Designing a nanobody against prefoldin subunit 6

The target was prefoldin subunit 6 from Mesangiospermae: MGSSSALRELQRELETKTNDHSKIQKDISKNHQVRKKYTIQLGENELVLKELDLLSDDANVFKLIGPVLVKQDLAEARANVRKRIEYITAELKRLDATLQDMEEKQNSKKEAIFKIQQRIQSLQAGKAKA

The starting nanobody, numbered sequentially along its chain, was: QVQLVETGGGLVQPGGSLRLSCTASGFMFGSHHMHWVRQAPGKGLEWLSSISPDGGSKSYADSVKGRFTISRDNAKNTLYLQMNSLQPDDTAVYFCARSHVIPDEIILFYWGQGTQVTVSS

Predicted complex (target, then binder):
Amino acid sequence: MGSSSALRELQRELETKTNDHSKIQKDISKNHQVRKKYTIQLGENELVLKELDLLSDDANVFKLIGPVLVKQDLAEARANVRKRIEYITAELKRLDATLQDMEEKQNSKKEAIFKIQQRIQSLQAGKAKA
Amino acid sequence: QVQLVETGGGLVQPGGSLRLSCTASGFMFGSHHMHWVRQAPGKGLEWLSSISPDGGSKSYADSVKGRFTISRDNAKNTLYLQMNSLQPDDTAVYFCARSHVIPDEIILFYWGQGTQVTVSS
Repeated sequence: MGSSSALRELQRELETKTNDHSKIQKDISKNHQVRKKYTIQLGENELVLKELDLLSDDANVFKLIGPVLVKQDLAEARANVRKRIEYITAELKRLDATLQDMEEKQNSKKEAIFKIQQRIQSLQAGKAKA
Repeated sequence: QVQLVETGGGLVQPGGSLRLSCTASGFMFGSHHMHWVRQAPGKGLEWLSSISPDGGSKSYADSVKGRFTISRDNAKNTLYLQMNSLQPDDTAVYFCARSHVIPDEIILFYWGQGTQVTVSS
């Protein structure tokens, strides 16, 4: 049952944990990209709402759909933008909670990897003394 | 605040040419898609052309493709429409417009006062 067998088991466990850490790190990166996209969209919608709110009630607002201009009711246009802002805000809140969860898991994996590395180093140091 | 001013309209004979200009102020012109739209007598608004912020992407309505050319000079905050081979059906008030692009929507709500183009013998 020598230290060579124990060392191989620890090295195998280290590889597994390192792969798991890499997967979580990749998922965190993807979620940050989605979060960035929604943050930009939120700013764009907030600007549009601000500009729509400055218009007089008789202002002409059109939606361009392909080559076709479709007149929009101003009150409905404002309401639709407000609904989109509410949706994006809720999605950002969900993404923040998900990212916090993933970052906690990543830290847990880092700690496990560090402990495995310490055990491998300890086994290697014992061999050097001999 | 946001202002768009169209110039360059006038009376022209069939087959003639005109160049319209739209001078923009009160916003970052180079960051926005810009459009040309017209309204013929007794008709609704007709979209004619759009141009991307950097000028690299242009689109045209079928009714004007090959005769009209949209362009922009971001250093001068100016949008242009070169109109060739003009016909009486091109008689209209021509407007430039700034759009706001939000996900899945192109919304136009800033317009100039328009410039009259009349094509007549």

All structures and effects on binding described here were computed, and none was measured.

1. The edit F109→L, in the nanobody's CDR3 loop, decreased predicted affinity relative to the starting design, which remained the reference. Phenylalanine had lain against target E51, L52, L55 and V61, whereas leucine reached only L52 and V61. The smaller side chain probably covered this largely hydrophobic patch less fully.

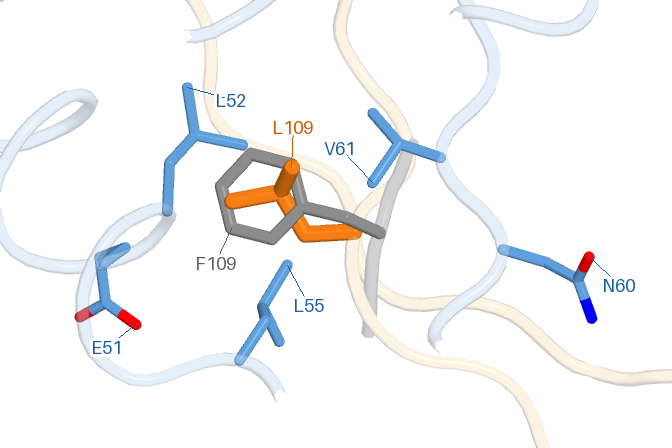
F109→L beside target E51, L52, L55 and V61, with the old side chain gray, the new one orange and target residues blue. Only one of the repeated predictions is pictured each time, with dashes for its possible hydrogen bonds; the text goes by what most predictions agree on, which may be fewer bonds.

2. With I106→V, the ranking was essentially unchanged, and the edit was not kept. Valine preserved both the backbone hydrogen bond to target L64 and the packing against it, so isoleucine's extra carbon appeared to add little.

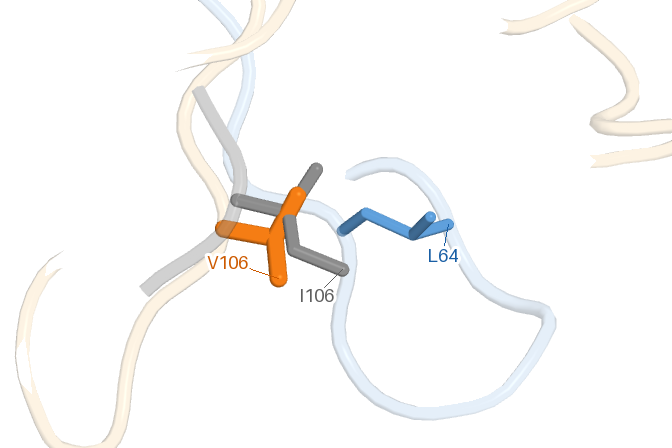
I106→V next to target L64.

3. L108→H made the nanobody far less likely to bind, by the model, and was discarded. L108 had formed a backbone hydrogen bond with F62, in a target strand. The variant could not be placed reliably on the target, leaving its contacts unknown. Histidine can offer the same backbone bond, so its polar ring may have been poorly suited to this hydrophobic stretch.

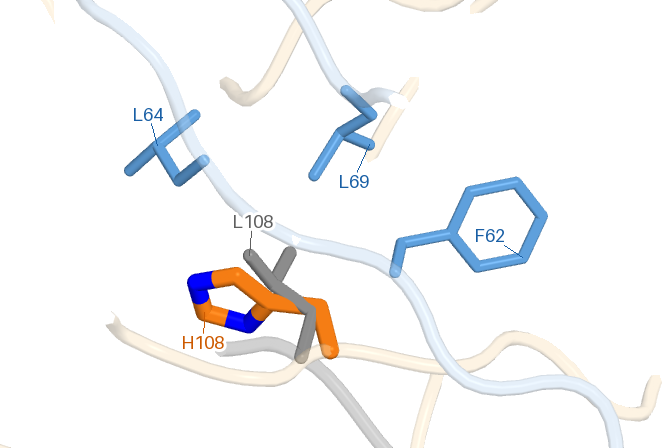
L108→H with target F62, L64 and L69.

4. The combination E105→D/I107→V/L108→Q/F109→K ranked far lower than the reference. Before the edits, binder E105 formed salt bridges with target K63 and R84, I107 grazed V61 and F62, L108 bonded to the F62 backbone, and F109 covered the patch around L52. No dependable binding geometry emerged afterwards. Polar residues at 108 and 109 were a plausible cause, although no edit was isolated.

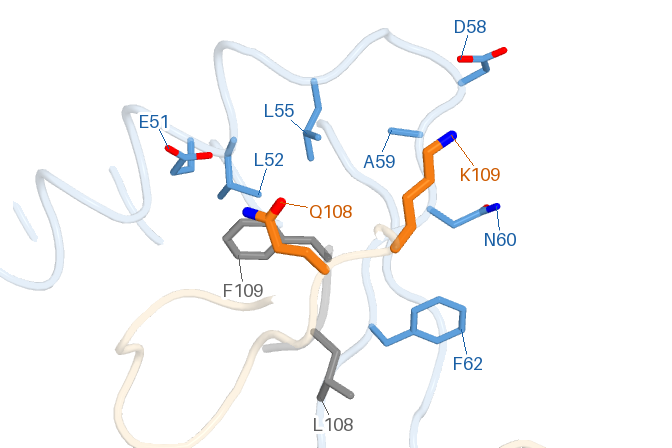
F109→K and L108→Q with target E51, L52, L55 and F62.

5. H100→K was predicted to weaken binding and was dropped. Histidine had touched L47 and V48 on a target helix, and lysine retained only V48. Elsewhere, binder V37 lost target L69 and binder F109 lost target L55, suggesting that the cost extended beyond the edited site.

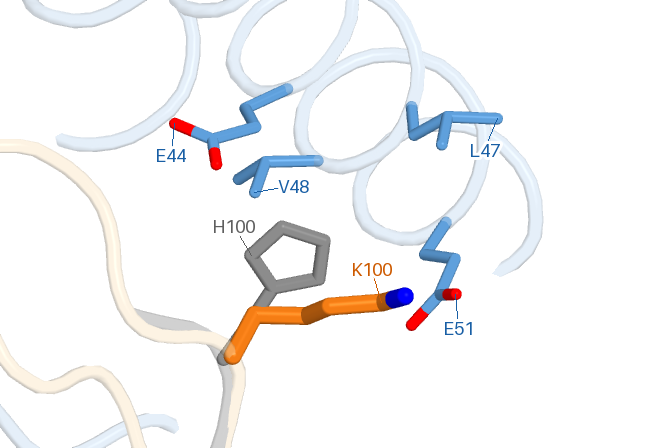
H100→K near target E44, L47, V48 and E51.

6. Y110→H left predicted affinity about level, and the reference stood. Either ring rested against target E51, which may explain why the exchange was tolerated.

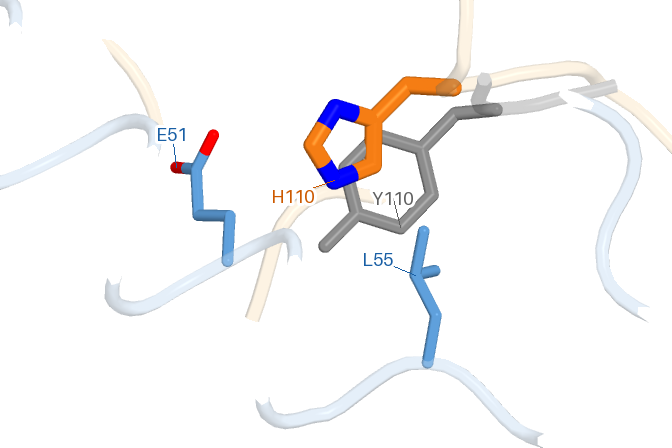
Y110→H beside target E51 and L55.

7. P103→G increased predicted affinity, and this variant became the reference. Proline had contacted target Q41, while glycine only skimmed E44 and R84, and neighbouring binder I102 lost its packing with target E44 and N45. These losses did not explain the gain. Replacing rigid proline with flexible glycine may have let the loop settle more comfortably.

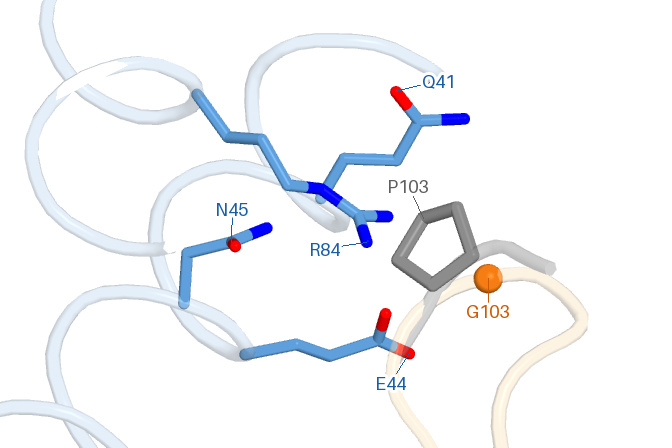
P103→G among target Q41, E44, N45 and R84.

8. The variant H100→M/I102→E/E105→D/Y110→R ranked lower and was set aside. M100 added contact with target L47 but lacked the hydrogen bond to E51 that histidine made in the new reference. E102 formed a salt bridge with target R84 in place of a backbone hydrogen bond, while D105 lost its bridge to R84 and kept that to K63. R110 met target L55 and bonded to the N60 backbone, as binder W111 lost its own bond there. Binder L108 also gained packing with target L64 and L69. Among so many exchanges, the decline could not be assigned to one edit.

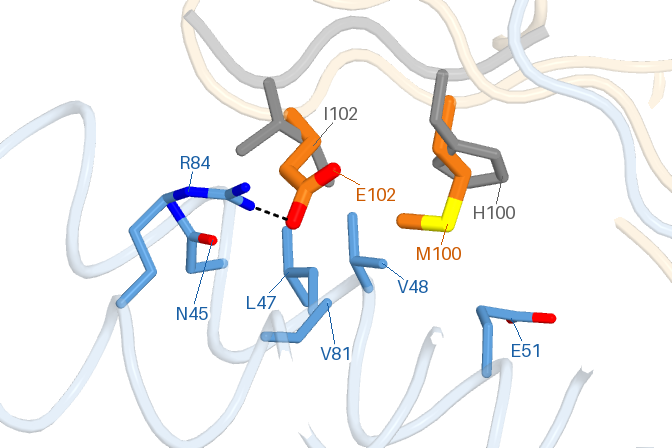
I102→E and H100→M with target L47, V48, E51 and R84.

9. I106→L made no appreciable difference to predicted binding and was not carried forward. Like valine, leucine maintained the backbone bond and packing with target L64. Nearby, binder Y110 replaced H100 as the hydrogen-bond partner of target E51, and binder I107 and Y110 settled against target V61 and L55, respectively, without net benefit.

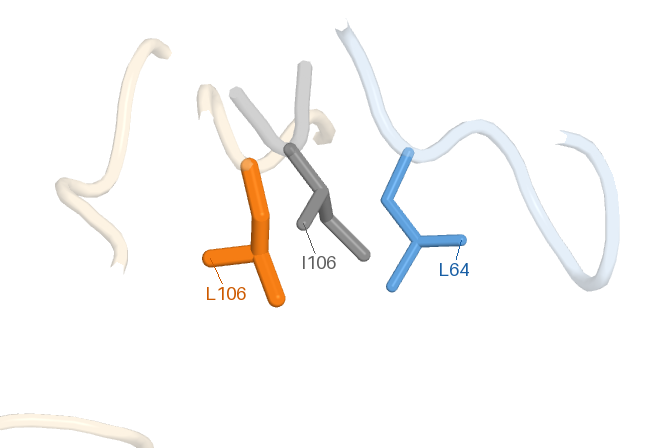
I106→L next to target L64.

10. After I102→Y, the design ranked about as before, so isoleucine stayed. Tyrosine kept contact with target V48 and R84 and extended to E44 and N45, but the backbone hydrogen bond to R84 disappeared. The broader packing and the lost bond may have offset each other.

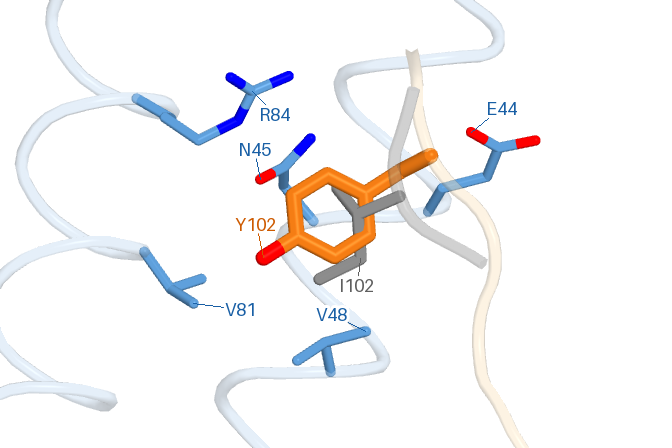
I102→Y with target E44, N45, V48 and R84.

11. H100→W/I102→L/E105→D/I106→M was about as likely to bind as the reference, by the model, and was not adopted. W100 spread across target E44, L47, V48 and E51 while preserving the hydrogen bond to E51, and L102 added target N45. D105 kept the salt bridges to target K63 and R84, and M106 kept the interactions with target L64. These positions seemed tolerant, at least in combination, but covering more of the helix brought no evident advantage.

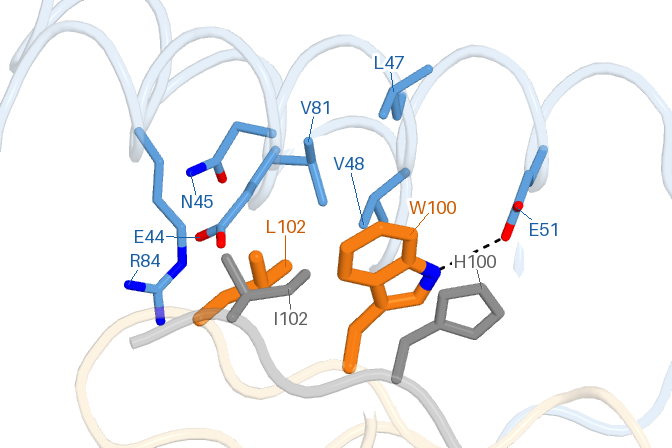
I102→L and H100→W with target E44, N45, L47, V48, E51 and R84.

12. With F109→E, predicted affinity decreased, and the reference was retained. Phenylalanine had contacted target V48, E51, L52, L55 and V61, of which glutamate kept only V61. Binder H100 also lost its hydrogen bond to target E51, although Y110 gained contact with target L55. A carboxylate was probably ill suited to a hydrophobic patch bordered by the like-charged E51.

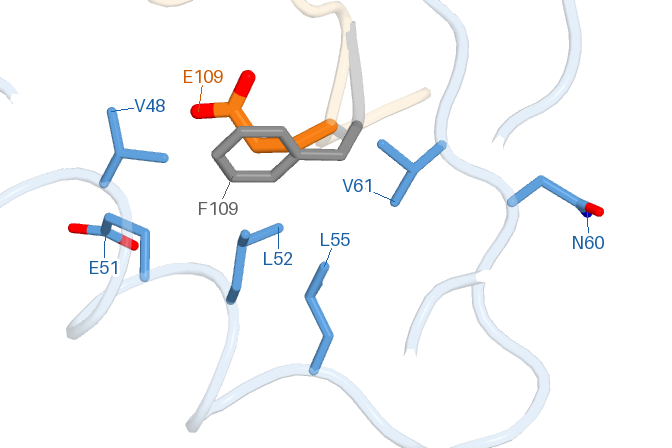
F109→E among target V48, E51, L52, L55 and V61.

13. I107→G was predicted to weaken binding greatly and was rejected. Isoleucine had made only glancing contact with target V61, F62 and K63, yet without it the model found no reliable arrangement of the complex. Such light contacts hardly accounted for the loss. Glycine may have loosened the segment between binder I106 and L108, whose backbones paired with the target strand.

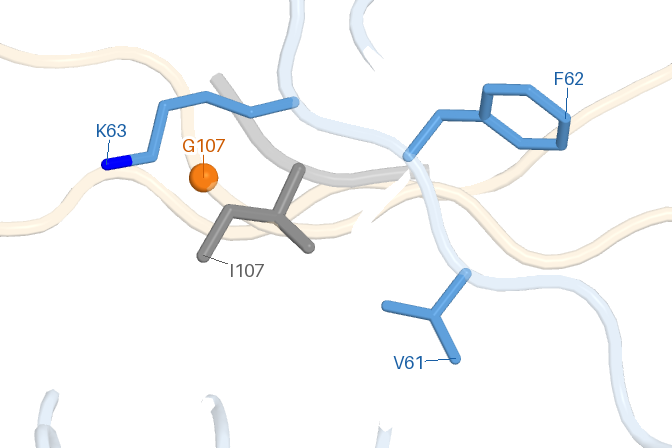
I107→G beside target V61, F62 and K63.

14. I107→W ranked higher and gave the next reference. Where isoleucine had merely brushed the target, tryptophan lay against V61 and K63 and reached the helical residues A77 and V81. Its large ring probably filled space between strand and helix that isoleucine had left open. Binder I102 also regained target E44 and N45, and H100 exchanged its hydrogen bond to target E51 for packing.

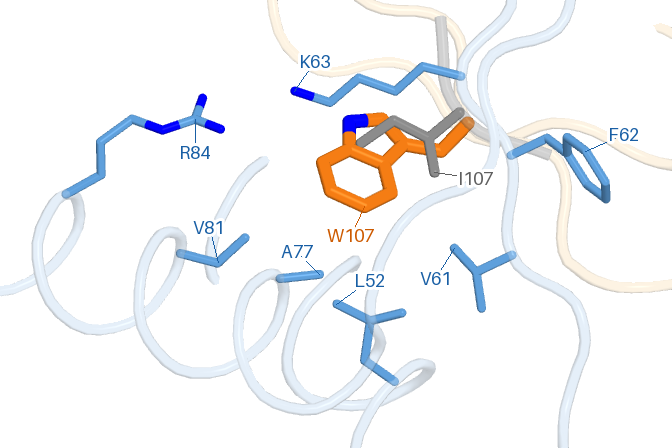
I107→W with target V61, K63, A77 and V81.

15. G30→S/H100→N/L108→I/F109→L was predicted to strengthen binding, and all four edits were kept. Position 30, in CDR1, had no persistent target contact before or after. N100 retained target V48 but lost L47 and E51, I108 preserved the backbone bond to target F62, and L109 held target E51 and V61 but lost L52 and L55. Binder W107 gained target V48. The mostly reduced contacts did not explain the improvement, and no single edit could be credited. F109→L alone had ranked lower in the starting design, so its cost was either outweighed here or dependent on its neighbours.

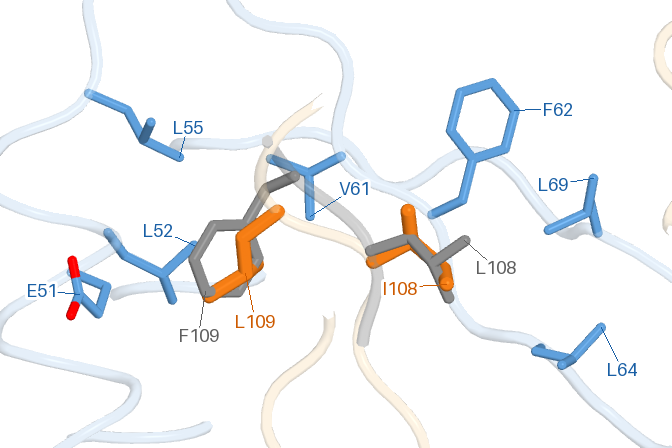
F109→L and L108→I with target E51, L52, L55, V61, F62 and L64.

This last variant was the best overall, carrying G30→S/H100→N/P103→G/I107→W/L108→I/F109→L. It ranked far higher than the starting design, and its interface was predicted with moderate confidence. Its sequence was: QVQLVETGGGLVQPGGSLRLSCTASGFMFSSHHMHWVRQAPGKGLEWLSSISPDGGSKSYADSVKGRFTISRDNAKNTLYLQMNSLQPDDTAVYFCARSNVIGDEIWILYWGQGTQVTVSS

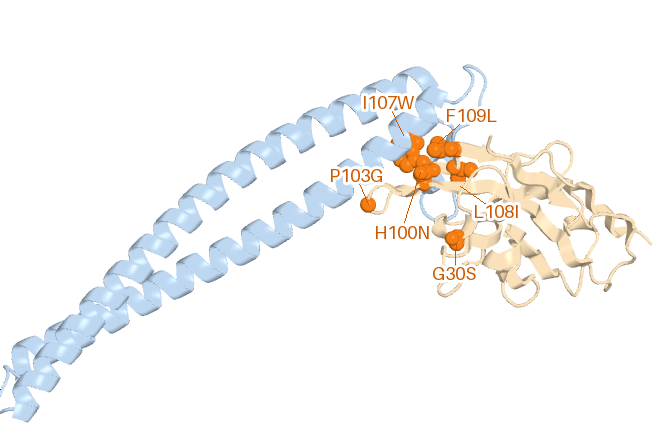
The final complex, with the target pale blue, the nanobody pale orange and side chains that differ from the start as orange spheres.

Taken together, the predictions favored a CDR3 that paired with the target strand, through backbone bonds from binder 106 and 108 to target L64 and F62, and carried hydrophobic side chains along that segment. Isoleucine, valine and leucine served about equally at 106, and leucine or isoleucine suited 108. The clearest individual gains came from a large aromatic residue at 107, reaching target A77 and V81, and from glycine at 103. Position 109 favored a hydrophobic residue, with phenylalanine preferred initially and leucine accommodated in the final combination.

Around this core, the best design retained the unedited framework residues V37, L45, W47 and W111 over target F62, L64, P67 and L69, along with salt bridges from binder R98 to target E51 and from binder E105 to target R84. Binder positions 100, 102 and 110 accepted several side chains, although lysine at 100 ranked lower. The predictions argued against charge at 109 and, most strongly, against glycine at 107 and histidine, or possibly other polar residues, at 108.